A nanobody against Helicobacter indole-3-glycerol-phosphate synthase

An arginine stood out at this site on Helicobacter indole-3-glycerol-phosphate synthase, projecting from a helix toward both an aspartate and another arginine on the starting nanobody. All structures were computed rather than measured, as was each verdict on whether an edit strengthened, weakened or preserved binding.

Target sequence: MMKQNAAQSHITKEQIQNAKVMIHARKSVIDFDTLGRTLAYSPYLSRFEVEAFTRKGDDKPKIAKRFSIQAHFDEVLFLQEASDYAQSKDNDAFLLDLRAQYEKIQSSENGLDTALESISLLRRHSTLPIIHADIFLEPYQILESALFGADNVLIPCAIHSKDSLSDLLHFARKLGFEPCIEVSDKAELKKAIFSGASMLYIPQNALDELLSLVPNTQMIMSDHSSDYGVDIVIIN

Starting nanobody, numbered sequentially along the chain: QVQLVESGGGLVQVGGSLRLSCVVSGSVSNILNIGWYRQAPGKRREMVADIFIYGRPIYAGSVKGRFTISRDNAKKTSYLQMNNVKPEDTGVYYCRLLSGGDYWGQGTQVTVSS

Here is the predicted structure of the unmutated complex.
Amino acid sequence: MMKQNAAQSHITKEQIQNAKVMIHARKSVIDFDTLGRTLAYSPYLSRFEVEAFTRKGDDKPKIAKRFSIQAHFDEVLFLQEASDYAQSKDNDAFLLDLRAQYEKIQSSENGLDTALESISLLRRHSTLPIIHADIFLEPYQILESALFGADNVLIPCAIHSKDSLSDLLHFARKLGFEPCIEVSDKAELKKAIFSGASMLYIPQNALDELLSLVPNTQMIMSDHSSDYGVDIVIIN
Amino acid sequence: QVQLVESGGGLVQVGGSLRLSCVVSGSVSNILNIGWYRQAPGKRREMVADIFIYGRPIYAGSVKGRFTISRDNAKKTSYLQMNNVKPEDTGVYYCRLLSGGDYWGQGTQVTVSS
């Protein structure tokens, strides 16, 4: 049976289904091909340079703050909190986590609400890189991430086959991303490496088990700093 | 190549209403989002309202409940309905477009008189 640590990164079947419903609704507004053509004219280039975020020698790890965003988020409060965070020179990136929106599908008179707009709002108000975390199921969402101005994406390994993950990685790289892959156990780590991942997010509860197994060429994000191997620390 | 033409600015009494329009022309396939910013004398330019391709409107706290942004995708136009205006709403209002670039209009003056 699944280990206890896999439950901490668990994405439910209901959340996956809610993501599918929301993606389908957005495709009825703008289809994949039209969205891709719009991207060709986008001014956004990724501000996330992997080498700049790779920890060197005894340097301190870089800092990313997790902002968990609901579909009905308070825009004024969000921008205030983001501005306060960005004023410190010790803070290096945003981790904009949109997965909370899938706990309950929300709608208004004008259709399904989405948290995606938080990406564009933040991009227009801050120079810090934005890592977009989501339930990434298909290339359509990677296109949206790029168009709304994210600088990178965080893809959950657990919900993908090796081939599906490899296809998403390839597509994201064509858009200028170097995707981060969330892994929570040894099987997921193996899948991510063989799919071509170069950047990993390892939750705190899996870090001790997995850290020594990660190839030296990989960049690592985690909720916990280590004397060795962690390049980006996520604070909450 | 892409042009934003603003209209509807002018003088309005406190408590009154005014409607701003922004027409987008030129080589643009889809409007990802379009919004309104304002700048009062001696102050920084601030976001007033924004509306995304998926239809969700976003408002600054100072105008929420009084202003309504809308878009007509067929006409490539955004509207800002300003109701119950206050003296602090005085300023130059700019249309901003994100679609294949980051474009600004030249601005339209709104002056709220008592």

That arginine, target R124, formed a salt bridge with binder D50 and a hydrogen bond with binder Y37, while binder R96 lay nearby. Each trial edited the best binder so far, called the parent sequence, and was compared with it.

Trial 1. S29->I + L98->Y changed a CDR1 serine that grazed target T38 and a CDR3 leucine resting on target P43 and Y44. The pair made predicted binding stronger and was carried forward. I29 lay against target R37 and Y41, and Y98 against target Y44 and R124. Both larger side chains probably buried more surface, though neither was tested alone.

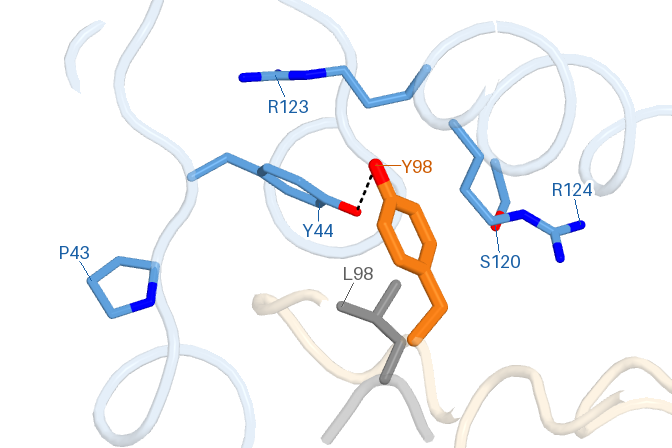
L98->Y is shown with the old side chain gray, the new one orange, and target P43, Y44, R123 and R124 blue. Throughout, dashed lines are the polar contacts of just the one model drawn; only those that persist from model to model count as bonds in the text.

Trial 2. I29->V + Y98->N altered the same positions, which touched target R37 and Y41, and target Y44 and R124, respectively. Built into the parent sequence, the edits loosened modelled binding and were dropped. V29 retained only target Y41, while N98 hydrogen-bonded to target Y44. That bond apparently could not repay the lost packing.

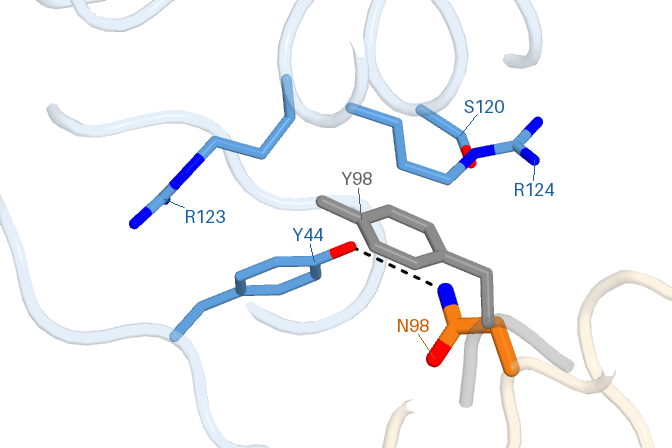
Y98->N is shown beside target Y44, S120, R123 and R124.

Trial 3. Y54->W + G101->K replaced a CDR2 tyrosine that sat among target R26, V29, I30 and F148 and hydrogen-bonded to target Y140 and E144, plus a CDR3 glycine without a consistent partner. The pair was computed to be strongly affinity-reducing and was discarded. The binder could not be placed reliably, so contacts offered no explanation. Tryptophan may have been too bulky, but the lysine could also have contributed.

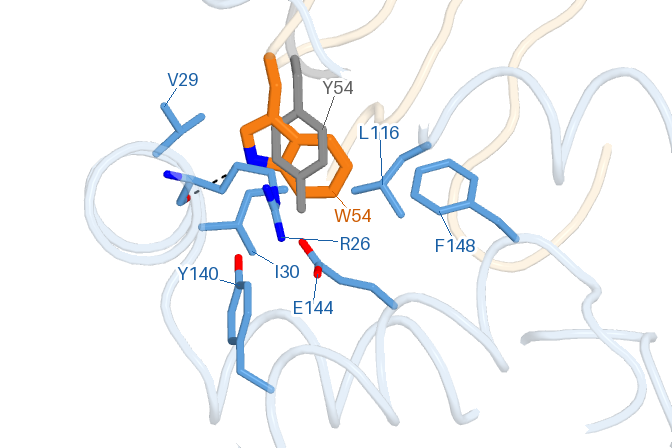
Y54->W is shown among target R26, I30, Y140, E144 and F148.

Trial 4. S99->Q lengthened a CDR3 residue whose backbone hydrogen-bonded to target S42. Relative to the parent sequence, it was predicted to benefit binding and was kept. Q99 both hydrogen-bonded to and leaned against target S42, and the backbone of binder Y98 gained a bond to target Y44. The longer polar side chain plausibly seated CDR3 better along this target loop.

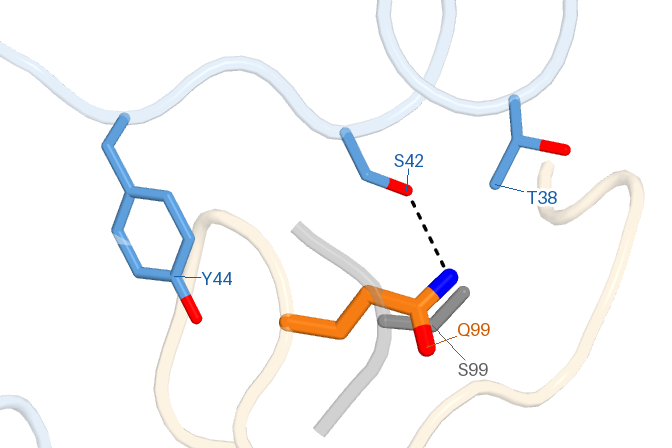
S99->Q is shown with target T38, S42 and Y44.

Trial 5. I53->L swapped a CDR2 residue touching target F148 for its isomer. This left predicted binding about the same, and I53 stayed. L53 reached target I30 as well as F148, while binder L32 lost target F148. Hydrophobic contact seemed to have been merely redistributed.

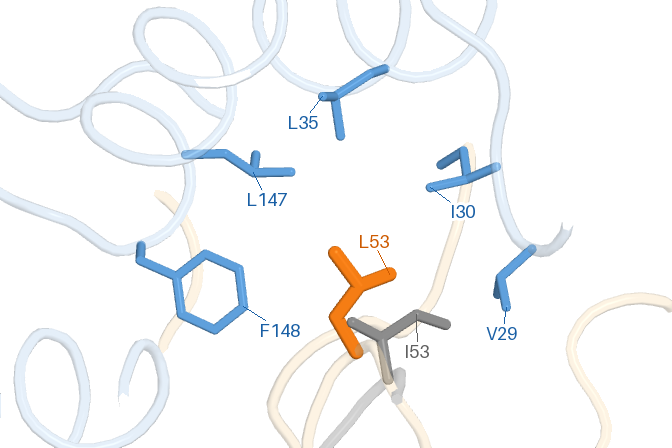
I53->L is shown near target V29, I30, L147 and F148.

Trial 6. Y54->M + Y98->N removed two tyrosines. The first touched target R26, V29, I30 and F148 and bonded to target E144; the second met target Y44, R123 and R124. In the parent sequence, the edits greatly loosened modelled binding and were rejected. M54 lost target F148 and E144, while N98 hydrogen-bonded to target Y44 but lost R123. The steeper fall than in trial 2 suggested that the ring and hydroxyl of binder Y54 mattered, although that edit was not isolated.

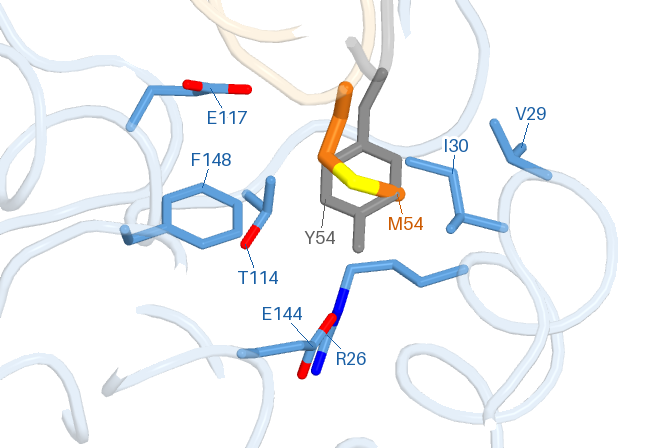
Y54->M is shown among target R26, V29, I30, E144 and F148.

Trial 7. G100->M added a side chain where CDR3 skimmed target S42, P43 and Y44. The prediction classed it as affinity-reducing, and it was set aside. M100 rested on target S42, but binder Y98 lost its backbone bond to target Y44 and its contact with target R123. The added bulk probably displaced the neighbouring backbone.

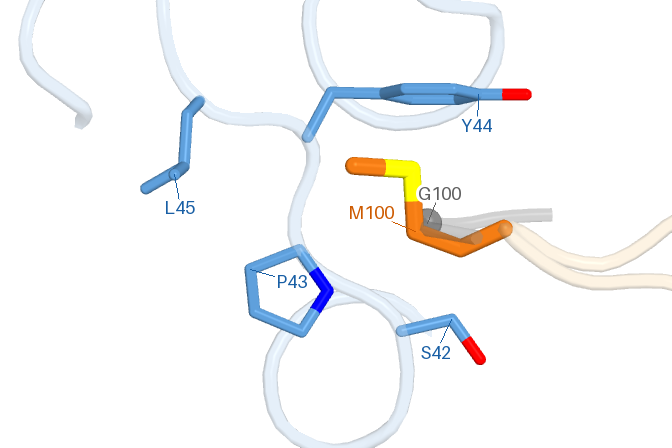
G100->M is shown alongside target S42, P43, Y44 and L45.

Trial 8. G100->V put a shorter, branched residue at that glycine, again beside target S42, P43 and Y44. It was expected to be detrimental to binding, so the parent sequence stood. V100 only brushed the target, and the bond from binder Y98 to target Y44 disappeared again. The loop may have needed glycine's small size or backbone freedom.

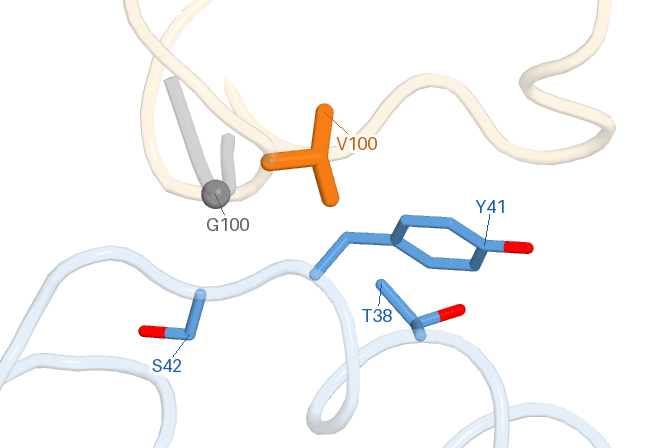
G100->V is shown with target T38, Y41 and S42, the old binder overlaid on the new pose.

Trial 9. S27->V + F52->L changed a CDR1 serine at the edge of target Y41 and a CDR2 phenylalanine lying against target L116, E117 and F148. Together they made predicted binding much weaker and were not retained. V27 remained peripheral, whereas L52 touched target E117 and L121 but neither L116 nor F148. Losing the broad aromatic ring seemed the likelier cause, though the pairing left this unproven.

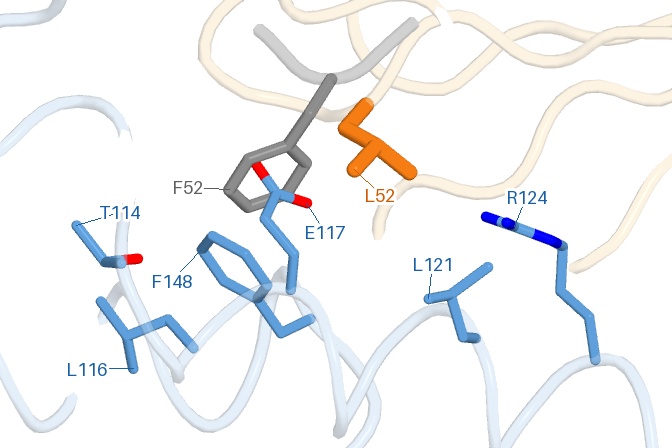
F52->L is shown among target L116, E117, L121 and F148.

Trial 10. N30->S + I58->N replaced a CDR1 asparagine hydrogen-bonded to target T38 and a CDR2 isoleucine contacting target E75, E117 and L121. Introduced into the parent sequence, the pair tightened modelled binding and was adopted. S30 kept the bond and also nestled against target T38. N58 hydrogen-bonded to target E75, which lost its salt bridge to binder R56. A closer CDR1 fit may have outweighed that loss, but the contributions were not separated.

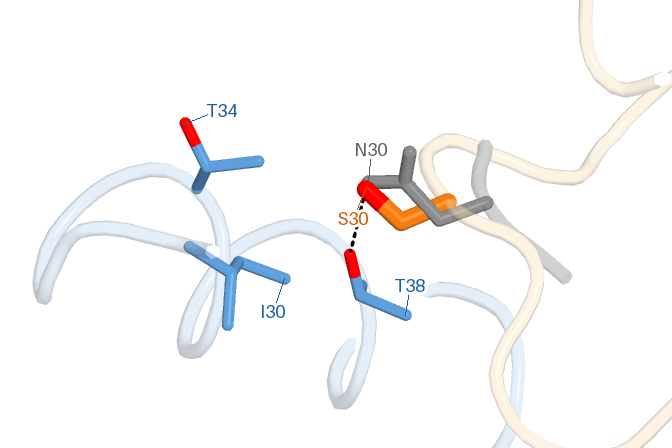
N30->S is shown next to target I30, T34 and T38.

Trial 11. L32->F + N33->T edited a CDR1 leucine touching target T38, L147 and F148 and its neighbour, which hydrogen-bonded to target S120. The computed verdict was affinity-reducing, and neither edit was kept. F32 additionally reached target I30 and L35, but T33 lost the bond to target S120, and binder S30 lost its bond to target T38. The extra packing probably failed to offset these polar losses.

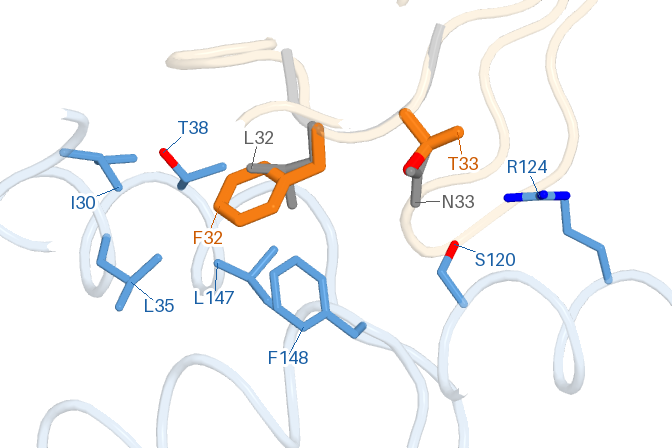
L32->F + N33->T is shown with target I30, T38, S120, L147 and F148.

Trial 12. N58->S + G100->P changed an asparagine bonded to target E75 and the glycine whose backbone now bonded to target Y44. The pair was predicted to harm binding relative to the parent sequence and was dropped. S58 still bonded to target E75, while P100 met target T38 and Y41, and binder Y98 came away from target Y44. Rigid proline may have reshaped CDR3, consistent with the earlier preference for glycine.

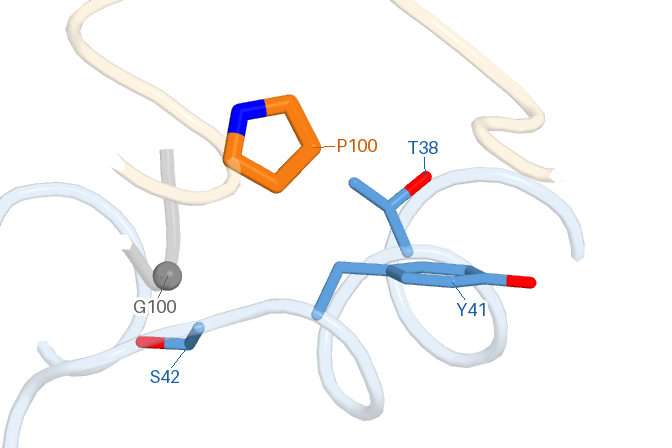
G100->P is shown with target T38, Y41 and S42, the old binder superimposed on the new pose.

Trial 13. P57->T + N58->I replaced a CDR2 proline lacking any lasting target contact and reverted the asparagine bonded to target E75. The edits made predicted binding much stronger and were carried forward. T57 scarcely reached target E75, I58 lay against target E75 and L121, and binder R56 regained its salt bridge to target E75. Restored hydrophobic packing, a freer backbone or both could have helped, so trial 10 was no proof that asparagine suited position 58.

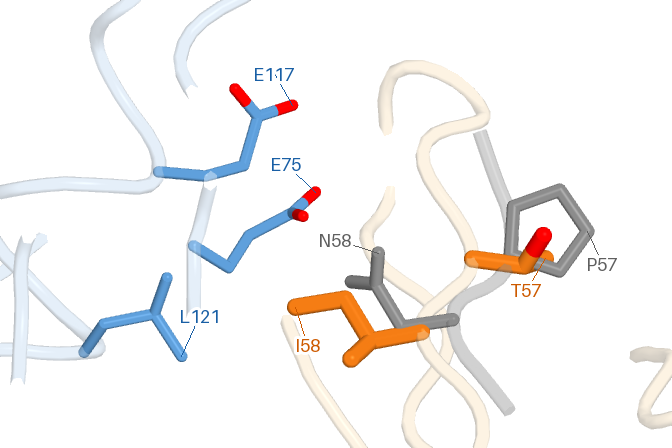
P57->T + N58->I is shown beside target E75, E117 and L121.

Trial 14. L32->Y enlarged the leucine resting on target L147 and F148. Placed in the parent sequence, it loosened modelled binding and was rejected. Y32 held no consistent target contact. Together with trial 11, this suggested that the hydrophobic patch accommodated leucine better than an aromatic ring.

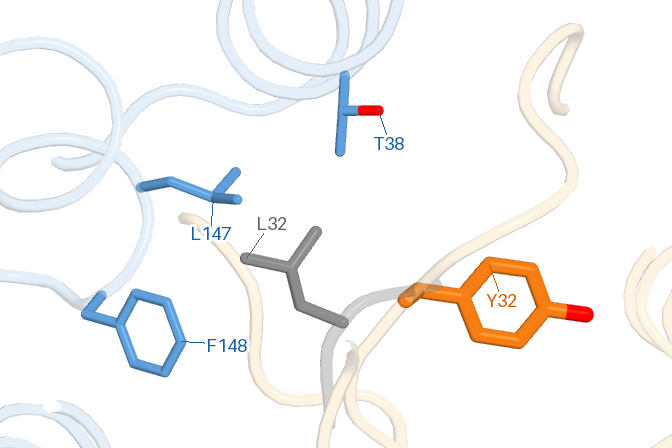
L32->Y is shown near target T38, L147 and F148.

Trial 15. Y54->P + T57->A replaced the tyrosine, now enclosed by target R26, V29, I30, L112, T114, L116 and F148 and bonded to target Y140 and E144, along with the threonine grazing target E75. The pair was computed to be strongly affinity-reducing and was discarded. P54 retained only target R26, and A57 brushed target N110. Emptying the tyrosine's pocket was the most plausible cause.

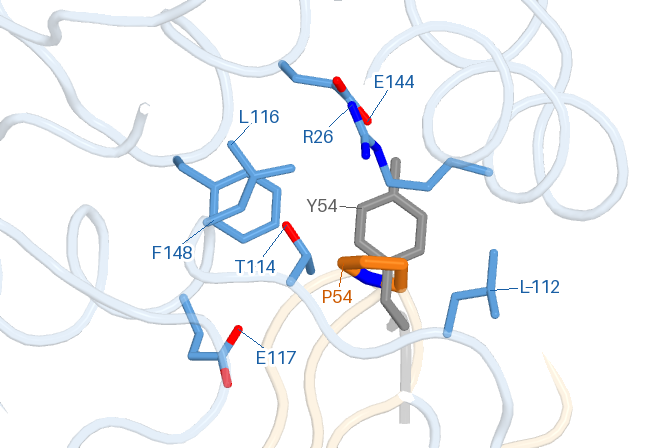
Y54->P is shown among target R26, L112, T114, L116, E144 and F148.

The best design came from trial 13 and carried S29->I + N30->S + P57->T + L98->Y + S99->Q. Its interface was confidently modelled, and its predicted binding was far better than that of the starting nanobody.

Final sequence: QVQLVESGGGLVQVGGSLRLSCVVSGSVISILNIGWYRQAPGKRREMVADIFIYGRTIYAGSVKGRFTISRDNAKKTSYLQMNNVKPEDTGVYYCRLYQGGDYWGQGTQVTVSS

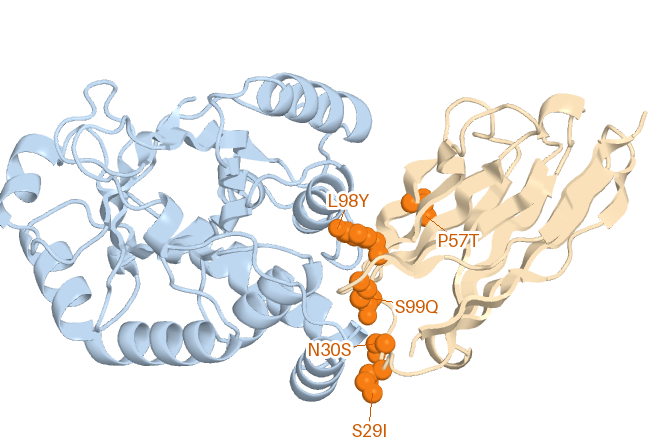
The whole final complex is shown with the target pale blue, the binder pale orange, and side chains that differ from the start as orange spheres.

The predictions favored a CDR2 built around binder Y54, with its ring in a largely hydrophobic pocket and hydrogen bonds to target Y140 and E144. Around it they favored aromatic F52, isoleucine or leucine at 53, cationic R56 facing target E75 and E117, and T57 together with hydrophobic I58. Binder D50, never edited, supplied the countercharge to target R124.

In CDR1, the preferred models had hydrophobic I29 against target Y41, small polar S30 at target T38, aliphatic L32 on target L147 and F148, and N33 bonded to target S120. In CDR3, they had aromatic Y98 between target Y44 and R124, polar Q99 at target S42, and glycine at 100. The predictions disfavored replacing that glycine, putting rings at binder position 32, and shrinking positions 29 and 98 together. The largest predicted losses all involved replacing binder Y54 or F52, always alongside another edit.